Engineer: The binder covers one helix and nearby loops of a response regulator from the Telluria group, a surface of exposed leucines flanked by charged side chains.

The target is: MSTHILILDDDPDVATAARLLLRRRHEQVVTLCDPAALPALLAQGPDAVPDVVLLDLNFTPGFIDGAEGLALLDLLLAQTSPPAVIAMTAYADVPLAVAALQRGAGDFITKPWDNARLVAAVDQALARRAARRTR

The starting minibinder, 63 residues long, is: SPLSEREFVEQLYENLEELIEAYAEDLERGEFAGLSPEDFEELREFSERVARKRRRVYEEENQ

Predicted starting complex, target first:
Amino acid sequence: MSTHILILDDDPDVATAARLLLRRRHEQVVTLCDPAALPALLAQGPDAVPDVVLLDLNFTPGFIDGAEGLALLDLLLAQTSPPAVIAMTAYADVPLAVAALQRGAGDFITKPWDNARLVAAVDQALARRAARRTR
Amino acid sequence: SPLSEREFVEQLYENLEELIEAYAEDLERGEFAGLSPEDFEELREFSERVARKRRRVYEEENQ
């Protein structure tokens, strides 16, 4: 049974780096560069909801701001079987990190990351999600 | 800030070097973990893109 990981970031270098790293361990790693496509993806049904989402919260080229990223976090966490969300930013923005964690993000990582740290964050997120689902 | 971009690109380059080593190790072991020709092609394209960014950032710093 393959894990479904979604990377929501419109920076092609970030998305590619994360995808290639995680493809070594996970068969289904999908990138979504347009956050406006997320609601339609989720509306396909519960089987379309990822296990883990790497969610960019920062202002990168592509018009996403912190408020929009936090709204996407809320949308993801509102699903019946919500993904574990790892929030990502280009800077160590303490208020944004706190906001994401308070809203229910499972982890917070600055970009670019240490590769081992990102792999560990995904593994931990998957383990936490699996534990919730068996209860 | 140009220094912030330089730091980003240097970290990206370091991540890429680690990734290339990891993919080579996977290939040597014969354990592809579902990796496809498209994944290796994507790695090659990514490494070319990062190399171009690194050269550009270095050239701007030396002007």

Analyst: Every structure and change in binding here is predicted, and none is measured. Each variant is compared with the parent sequence, the best binder so far.

Engineer: What does A22R+E42R do? Binder Ala22 rests against target Arg24, while Glu42 touches target Thr16 and Leu20 and forms a salt bridge with Arg19.

Analyst: It comes out far behind in the prediction, with no reliable bound arrangement. Both edits bring positive charge toward target arginines, so repulsion is likely.

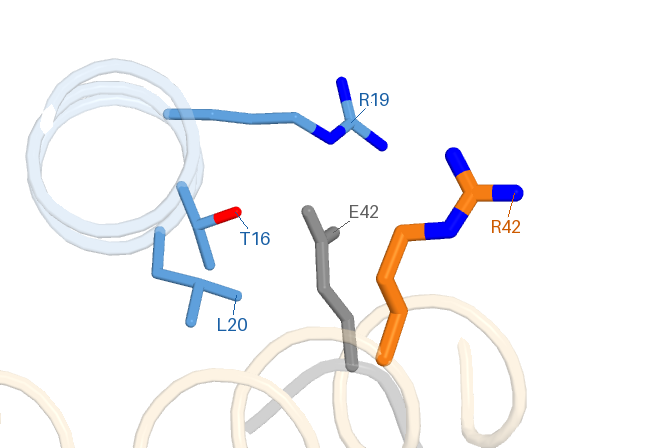
E42R overlaid on the parent's pose near target Thr16, Arg19 and Leu20, with the old side chain gray, the new one orange and target residues blue. The close-ups each come from a single predicted structure, whose polar contacts are dashed; the discussion ignores those that don't recur across predictions.

Engineer: And L35Y+L43W? Binder Leu35 lies against target Arg23, and Leu43 against target Leu20.

Analyst: The prediction puts this variant far behind and cannot place it with confidence. The larger rings may not fit where the leucines sit.

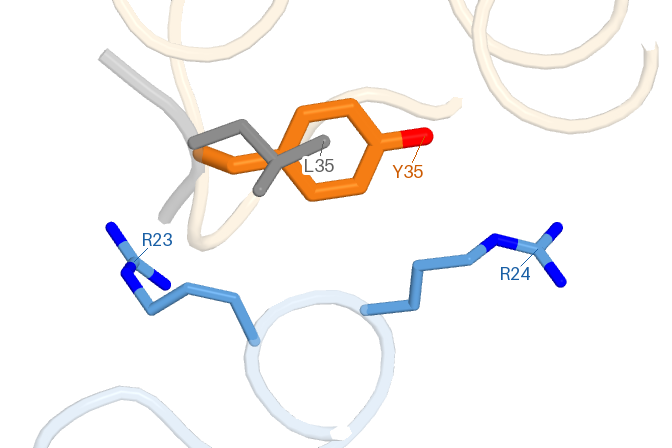
L35Y beside target Arg23 and Arg24.

Engineer: D26W+F46H changes the aspartate paired with target Arg24 and the phenylalanine covering target Asp13, Thr16, Ala17 and Leu20. How does it fare?

Analyst: Far behind in the prediction. Binder Trp26 finds no lasting contact, while His46 keeps the same neighbors. The lost salt bridge, the more polar ring or both could be responsible.

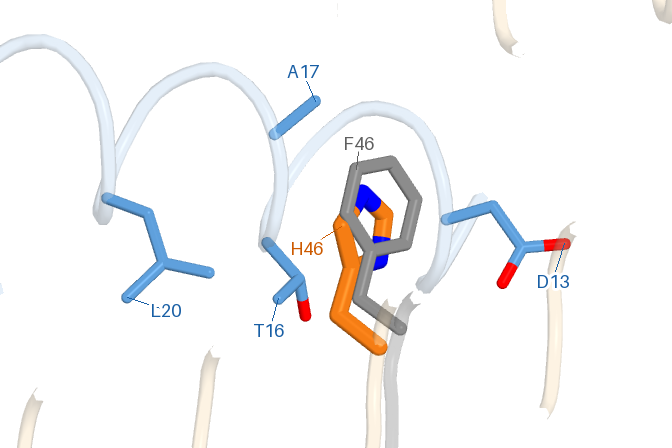
F46H with target Asp13, Thr16, Ala17 and Leu20.

Engineer: What about F8V+F46Q, replacing that same ring and binder Phe8, which sits on target Pro112?

Analyst: It comes out behind in the prediction. Binder Val8 loses hold of the proline, and Gln46 hydrogen-bonds to target Asp13 and touches Thr16. Target Leu20 loses its packing with binder positions 23 and 46. New contacts with target Val14, Ala17 and Pro112 apparently fail to make up for the missing rings.

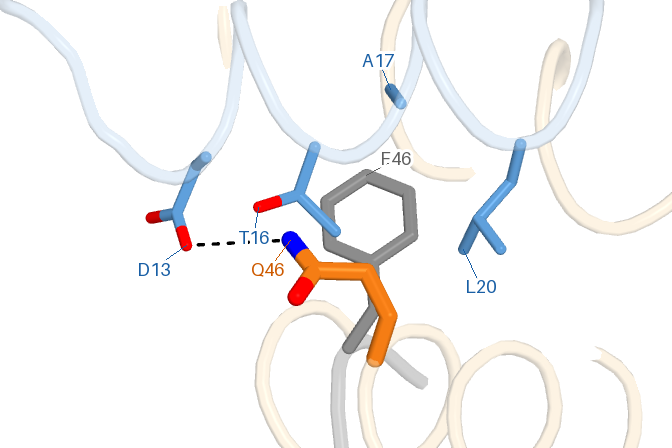
F46Q with target Asp13, Thr16, Ala17 and Leu20.

Engineer: In N15K+L35F, the old asparagine hydrogen-bonds to target Asn115 and the Trp113 backbone, and the leucine touches target Arg23. What happens?

Analyst: This pair lands far behind in the prediction, without a dependable pose. Lysine may be too long or too charged there, though the phenylalanine could also interfere.

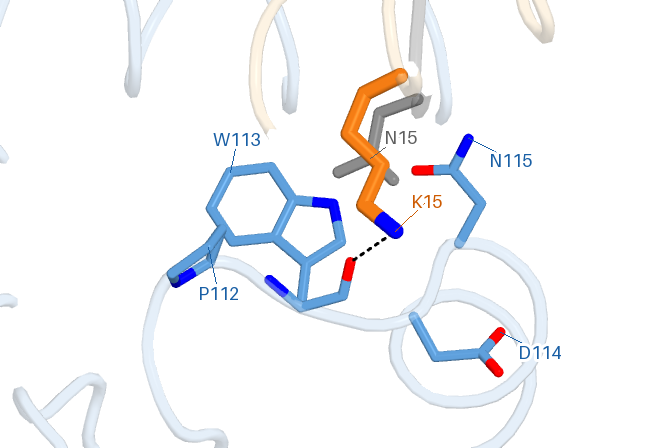
N15K near target Pro112, Trp113, Asp114 and Asn115.

Engineer: And S4D+L19R? Binder Ser4 has no regular partner, and Leu19 meets target Leu20 and Leu21.

Analyst: In the prediction it falls far behind, and its placement is uncertain. A charge against those leucines seems the likelier cause.

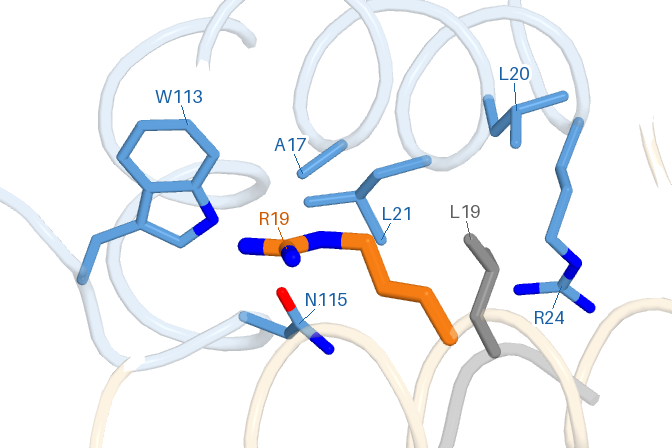
L19R overlaid on the parent's pose among target Ala17, Leu20, Leu21, Arg24, Trp113 and Asn115.

Engineer: How about F8D+E42K, at the ring on target Pro112 and the glutamate paired with target Arg19?

Analyst: That comes out far behind, with no convincing complex predicted. Aspartate is probably a poor cover for proline, and lysine would be expected to repel the arginine.

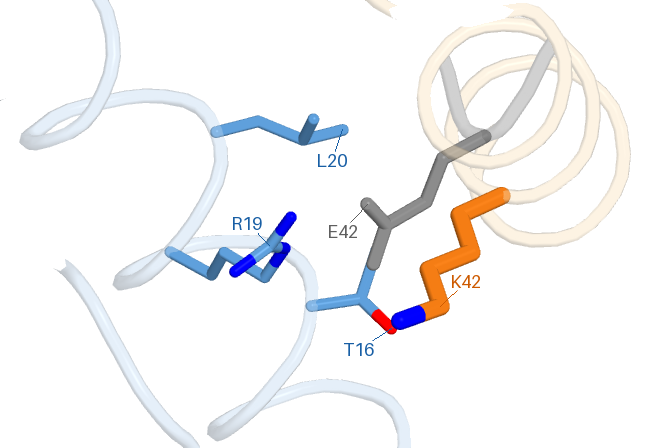
E42K beside target Thr16, Arg19 and Leu20.

Engineer: D26E+L43H alters the binder's salt bridge to target Arg24 and a contact with target Leu20. What follows?

Analyst: The prediction leaves it far behind, with no clear docking position. Since glutamate keeps the charge, a polar histidine against leucine is a natural suspect, but the edits are not separated.

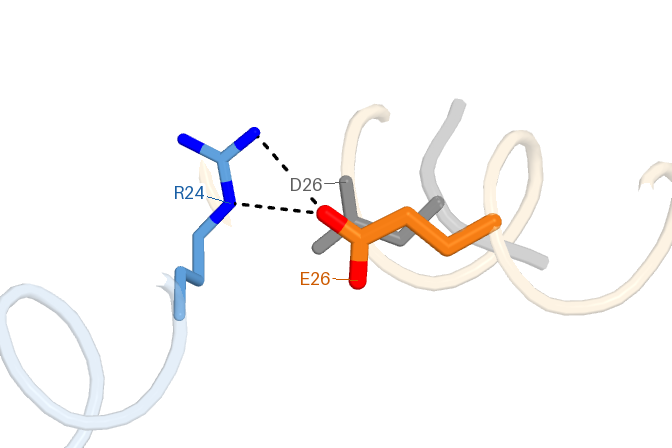
D26E next to target Arg24.

Engineer: What of E42Y+R49Y? Binder Glu42 pairs with target Arg19, and Arg49 with target Asp13.

Analyst: It ends up far behind in the prediction and has no trustworthy pose. Neutral tyrosines cannot form either salt bridge, which may explain the drop.

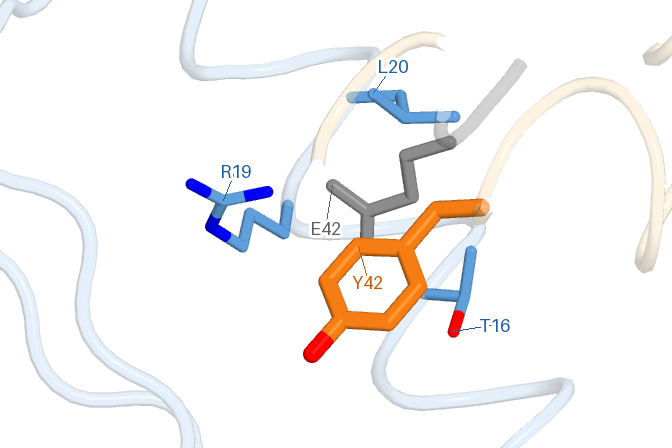
E42Y with target Thr16, Arg19 and Leu20.

Engineer: And L19I+E31D? Binder Leu19 touches target Leu20 and Leu21, while Glu31, in the binder's loop, has no consistent contact.

Analyst: This variant comes out ahead in the prediction and becomes the parent sequence. Binder Ile19 rests on target Leu21, Asp31 stays unengaged, and binder Leu3 reaches target Pro112. Isoleucine may fit the hydrophobic patch better, though a loop effect from Asp31 is also possible.

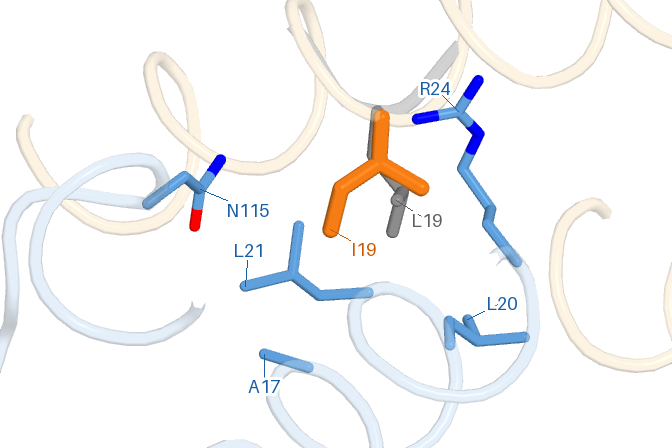
L19I among target Ala17, Leu20, Leu21, Arg24 and Asn115.

Engineer: From that parent, what does A22I+L43V do? The alanine touches target Arg24 and the leucine target Leu20.

Analyst: It comes out far behind in the prediction. Both positions keep their partners, binder Ile19 gains target Ala17, and binder Leu12 loses target Asp13. These shifts do not readily explain so large a drop.

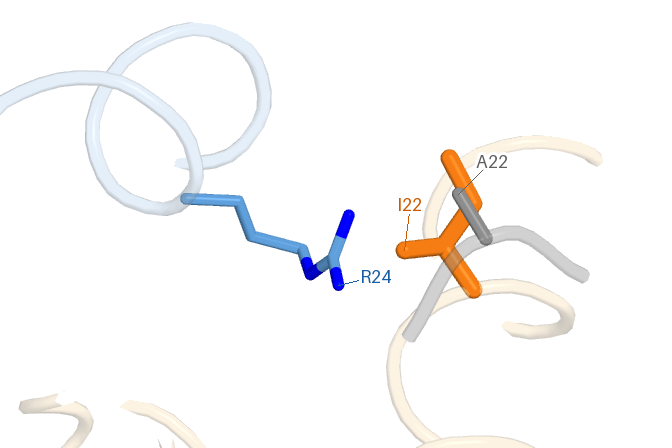
A22I beside target Arg24.

Engineer: P2Y+E18T replaces a proline lying on target Tyr91 and a glutamate hydrogen-bonded to target Asn115. Where does it land?

Analyst: Far behind the parent sequence in the prediction. Binder Tyr2 only grazes Tyr91, while Thr18 keeps the hydrogen bond. Reduced packing or threonine's weaker preference for helices might contribute.

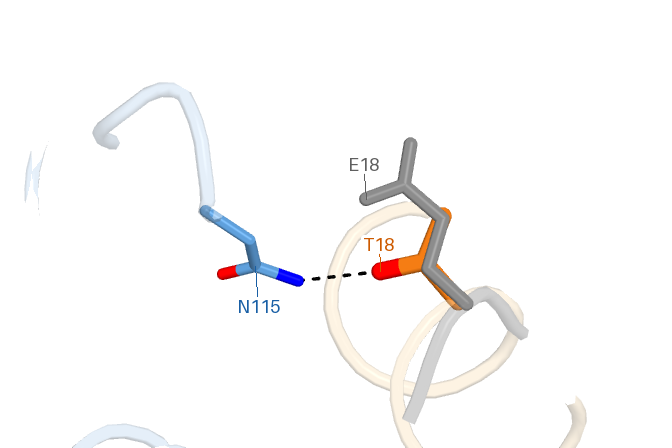
E18T next to target Asn115.

Engineer: What about E18T+Y23I? Besides that glutamate at target Asn115, it changes binder Tyr23, which lies against target Leu20 and Arg24 and hydrogen-bonds to the Leu20 backbone.

Analyst: The prediction has it far behind, with no settled binding position. Isoleucine lacks the ring and hydroxyl, which may matter, but E18T also appears in the preceding setback.

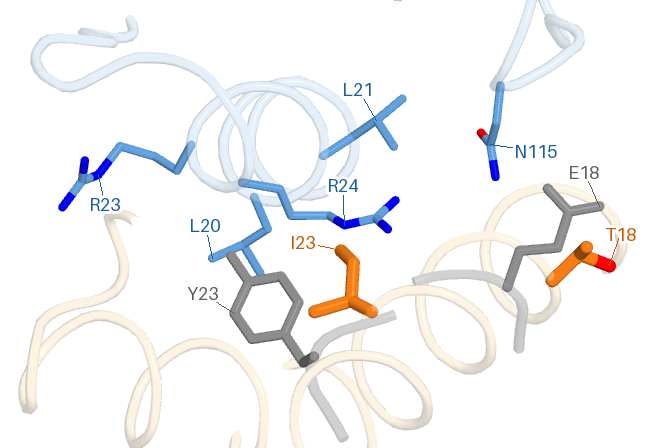
E18T+Y23I with target Leu20, Leu21, Arg23, Arg24 and Asn115.

Engineer: And Y23I+L35Y, changing that tyrosine along with the leucine on target Arg23?

Analyst: It too falls far behind in the prediction. Binder Ile23 still touches target Arg24 but loses both the packing and the hydrogen bond at Leu20, and binder Tyr35 merely brushes Arg24. Uncovering Leu20 is plausibly part of the cost.

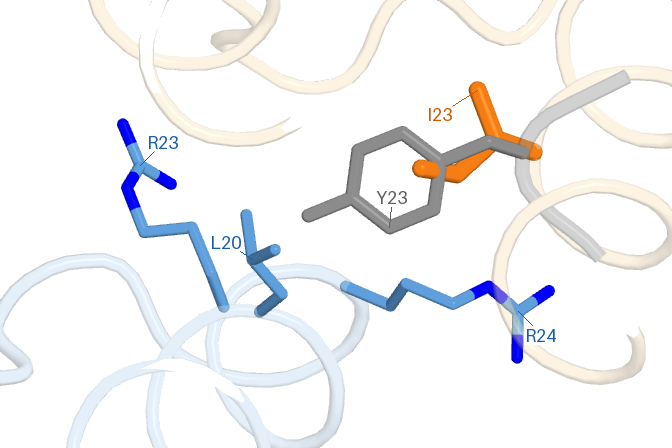
Y23I near target Leu20, Arg23 and Arg24.

Engineer: How does D26E+E42N fare? These binder acids pair with target Arg24 and Arg19, respectively.

Analyst: In the prediction, it comes out far behind. Binder Glu26 keeps its salt bridge, but Asn42 hardly reaches Arg19, and binder Leu12 loses target Asp13. Every variant replacing Glu42 trails, suggesting that its charge and reach matter, although each carries a second edit.

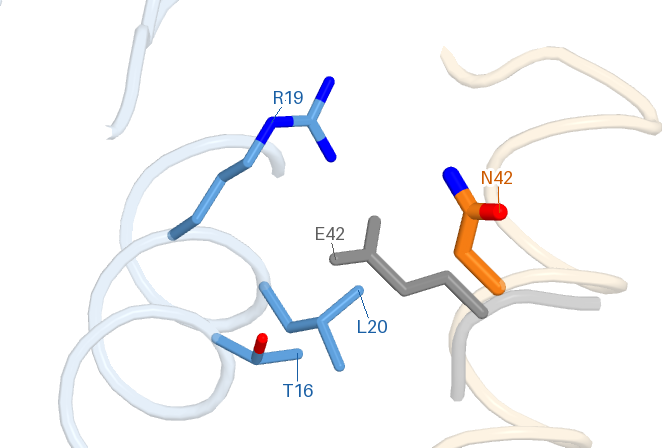
E42N with target Thr16, Arg19 and Leu20.

Engineer: And Q11K+N15V? Binder Gln11 touches target Pro112, and Asn15 hydrogen-bonds to target Trp113 and Asn115.

Analyst: The prediction puts it ahead, so both edits join the parent sequence. Binder Lys11 stays on Pro112, though Leu3 leaves it. Val15 trades the hydrogen bond to Trp113 for packing, and its backbone still bonds to Asn115. A compact nonpolar side chain may suit this spot, but the lysine could share the credit.

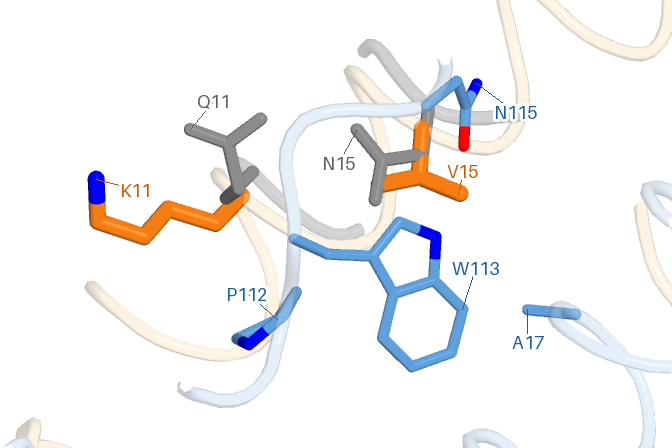
Q11K+N15V among target Ala17, Pro112, Trp113 and Asn115.

Engineer: What happens with V15N+A22E, where the valine rests on target Trp113 and the alanine on target Arg24?

Analyst: It comes out behind in the prediction. Binder Asn15 regains its hydrogen bond to Trp113, while Glu22 keeps touching Arg24 and adds a salt bridge to target Arg25. Further contacts appear elsewhere. Losing valine's packing, or stripping water from the new polar groups, may outweigh those additions.

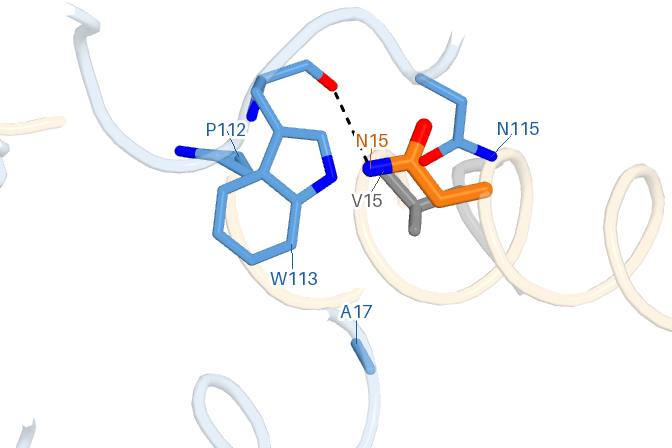
V15N near target Ala17, Pro112, Trp113 and Asn115.

Engineer: And V9I+G34P? Binder Val9 has no stable target contact, and the Gly34 backbone hydrogen-bonds to target Arg23.

Analyst: This one comes out ahead in the prediction and is carried forward. Binder Pro34 keeps that bond and lies against target Arg24, Arg25, His26 and Glu27, while binder Asp39 adds packing on target Arg23. Proline probably extends the interface and may stiffen the loop. Ile9 makes no lasting contact, but could help indirectly.

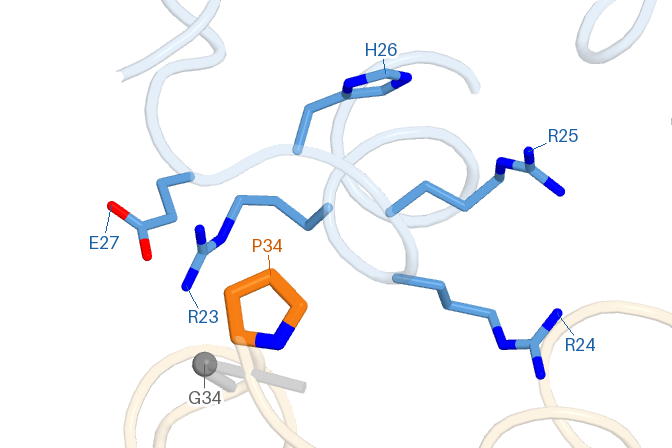
G34P beside target Arg23, Arg24, Arg25, His26 and Glu27.

Engineer: Which design is best overall?

Analyst: The one carrying V9I+Q11K+N15V+L19I+E31D+G34P. It comes out far ahead of the start in the prediction, with a confidently modelled interface.

Its sequence is: SPLSEREFIEKLYEVLEEIIEAYAEDLERGDFAPLSPEDFEELREFSERVARKRRRVYEEENQ

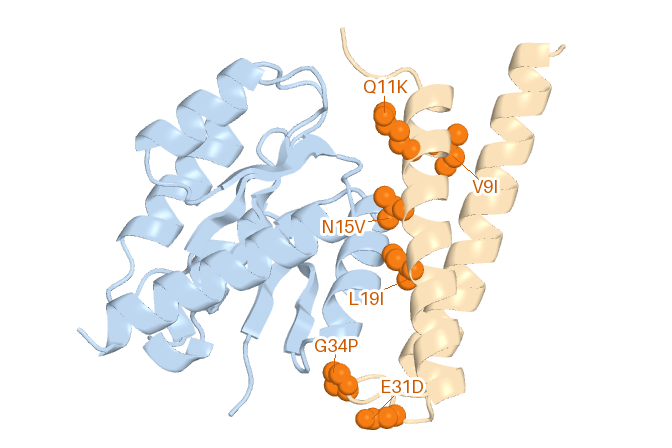
The whole final complex, with the target pale blue, the binder pale orange and side chains that differ from the start as orange spheres.

Engineer: So what does this target want from a binder?

Analyst: The predictions favor a hydrophobic center bordered by complementary charges, though paired edits make each position's role an inference. In the center, binder Tyr23, Leu43 and Phe46 cover target Leu20, and binder Ile19 meets target Ala17 and Leu21. Alongside, the favored design places aromatic Phe8 on target Pro112 and compact Val15 on target Trp113, with Glu18 hydrogen-bonding to target Asn115. It keeps Ala22 small and sets Pro34 against the end of the target helix.

Around the border, the predictions favor acids facing arginines: binder Asp26 at target Arg24, Asp39 at target Arg19 and Arg23, and Glu42 at target Arg19. The binder's basic Arg49 and Lys53 pair with target Asp13.

They disfavor variants that bring positive charge to binder positions 19, 22 or 42, give up the acid at 42, replace the aromatics at 8, 23 or 46, or swap the leucines at 35 and 43 for rings. An added hydrogen bond or salt bridge does not guarantee better predicted binding when nonpolar packing is lost along the way.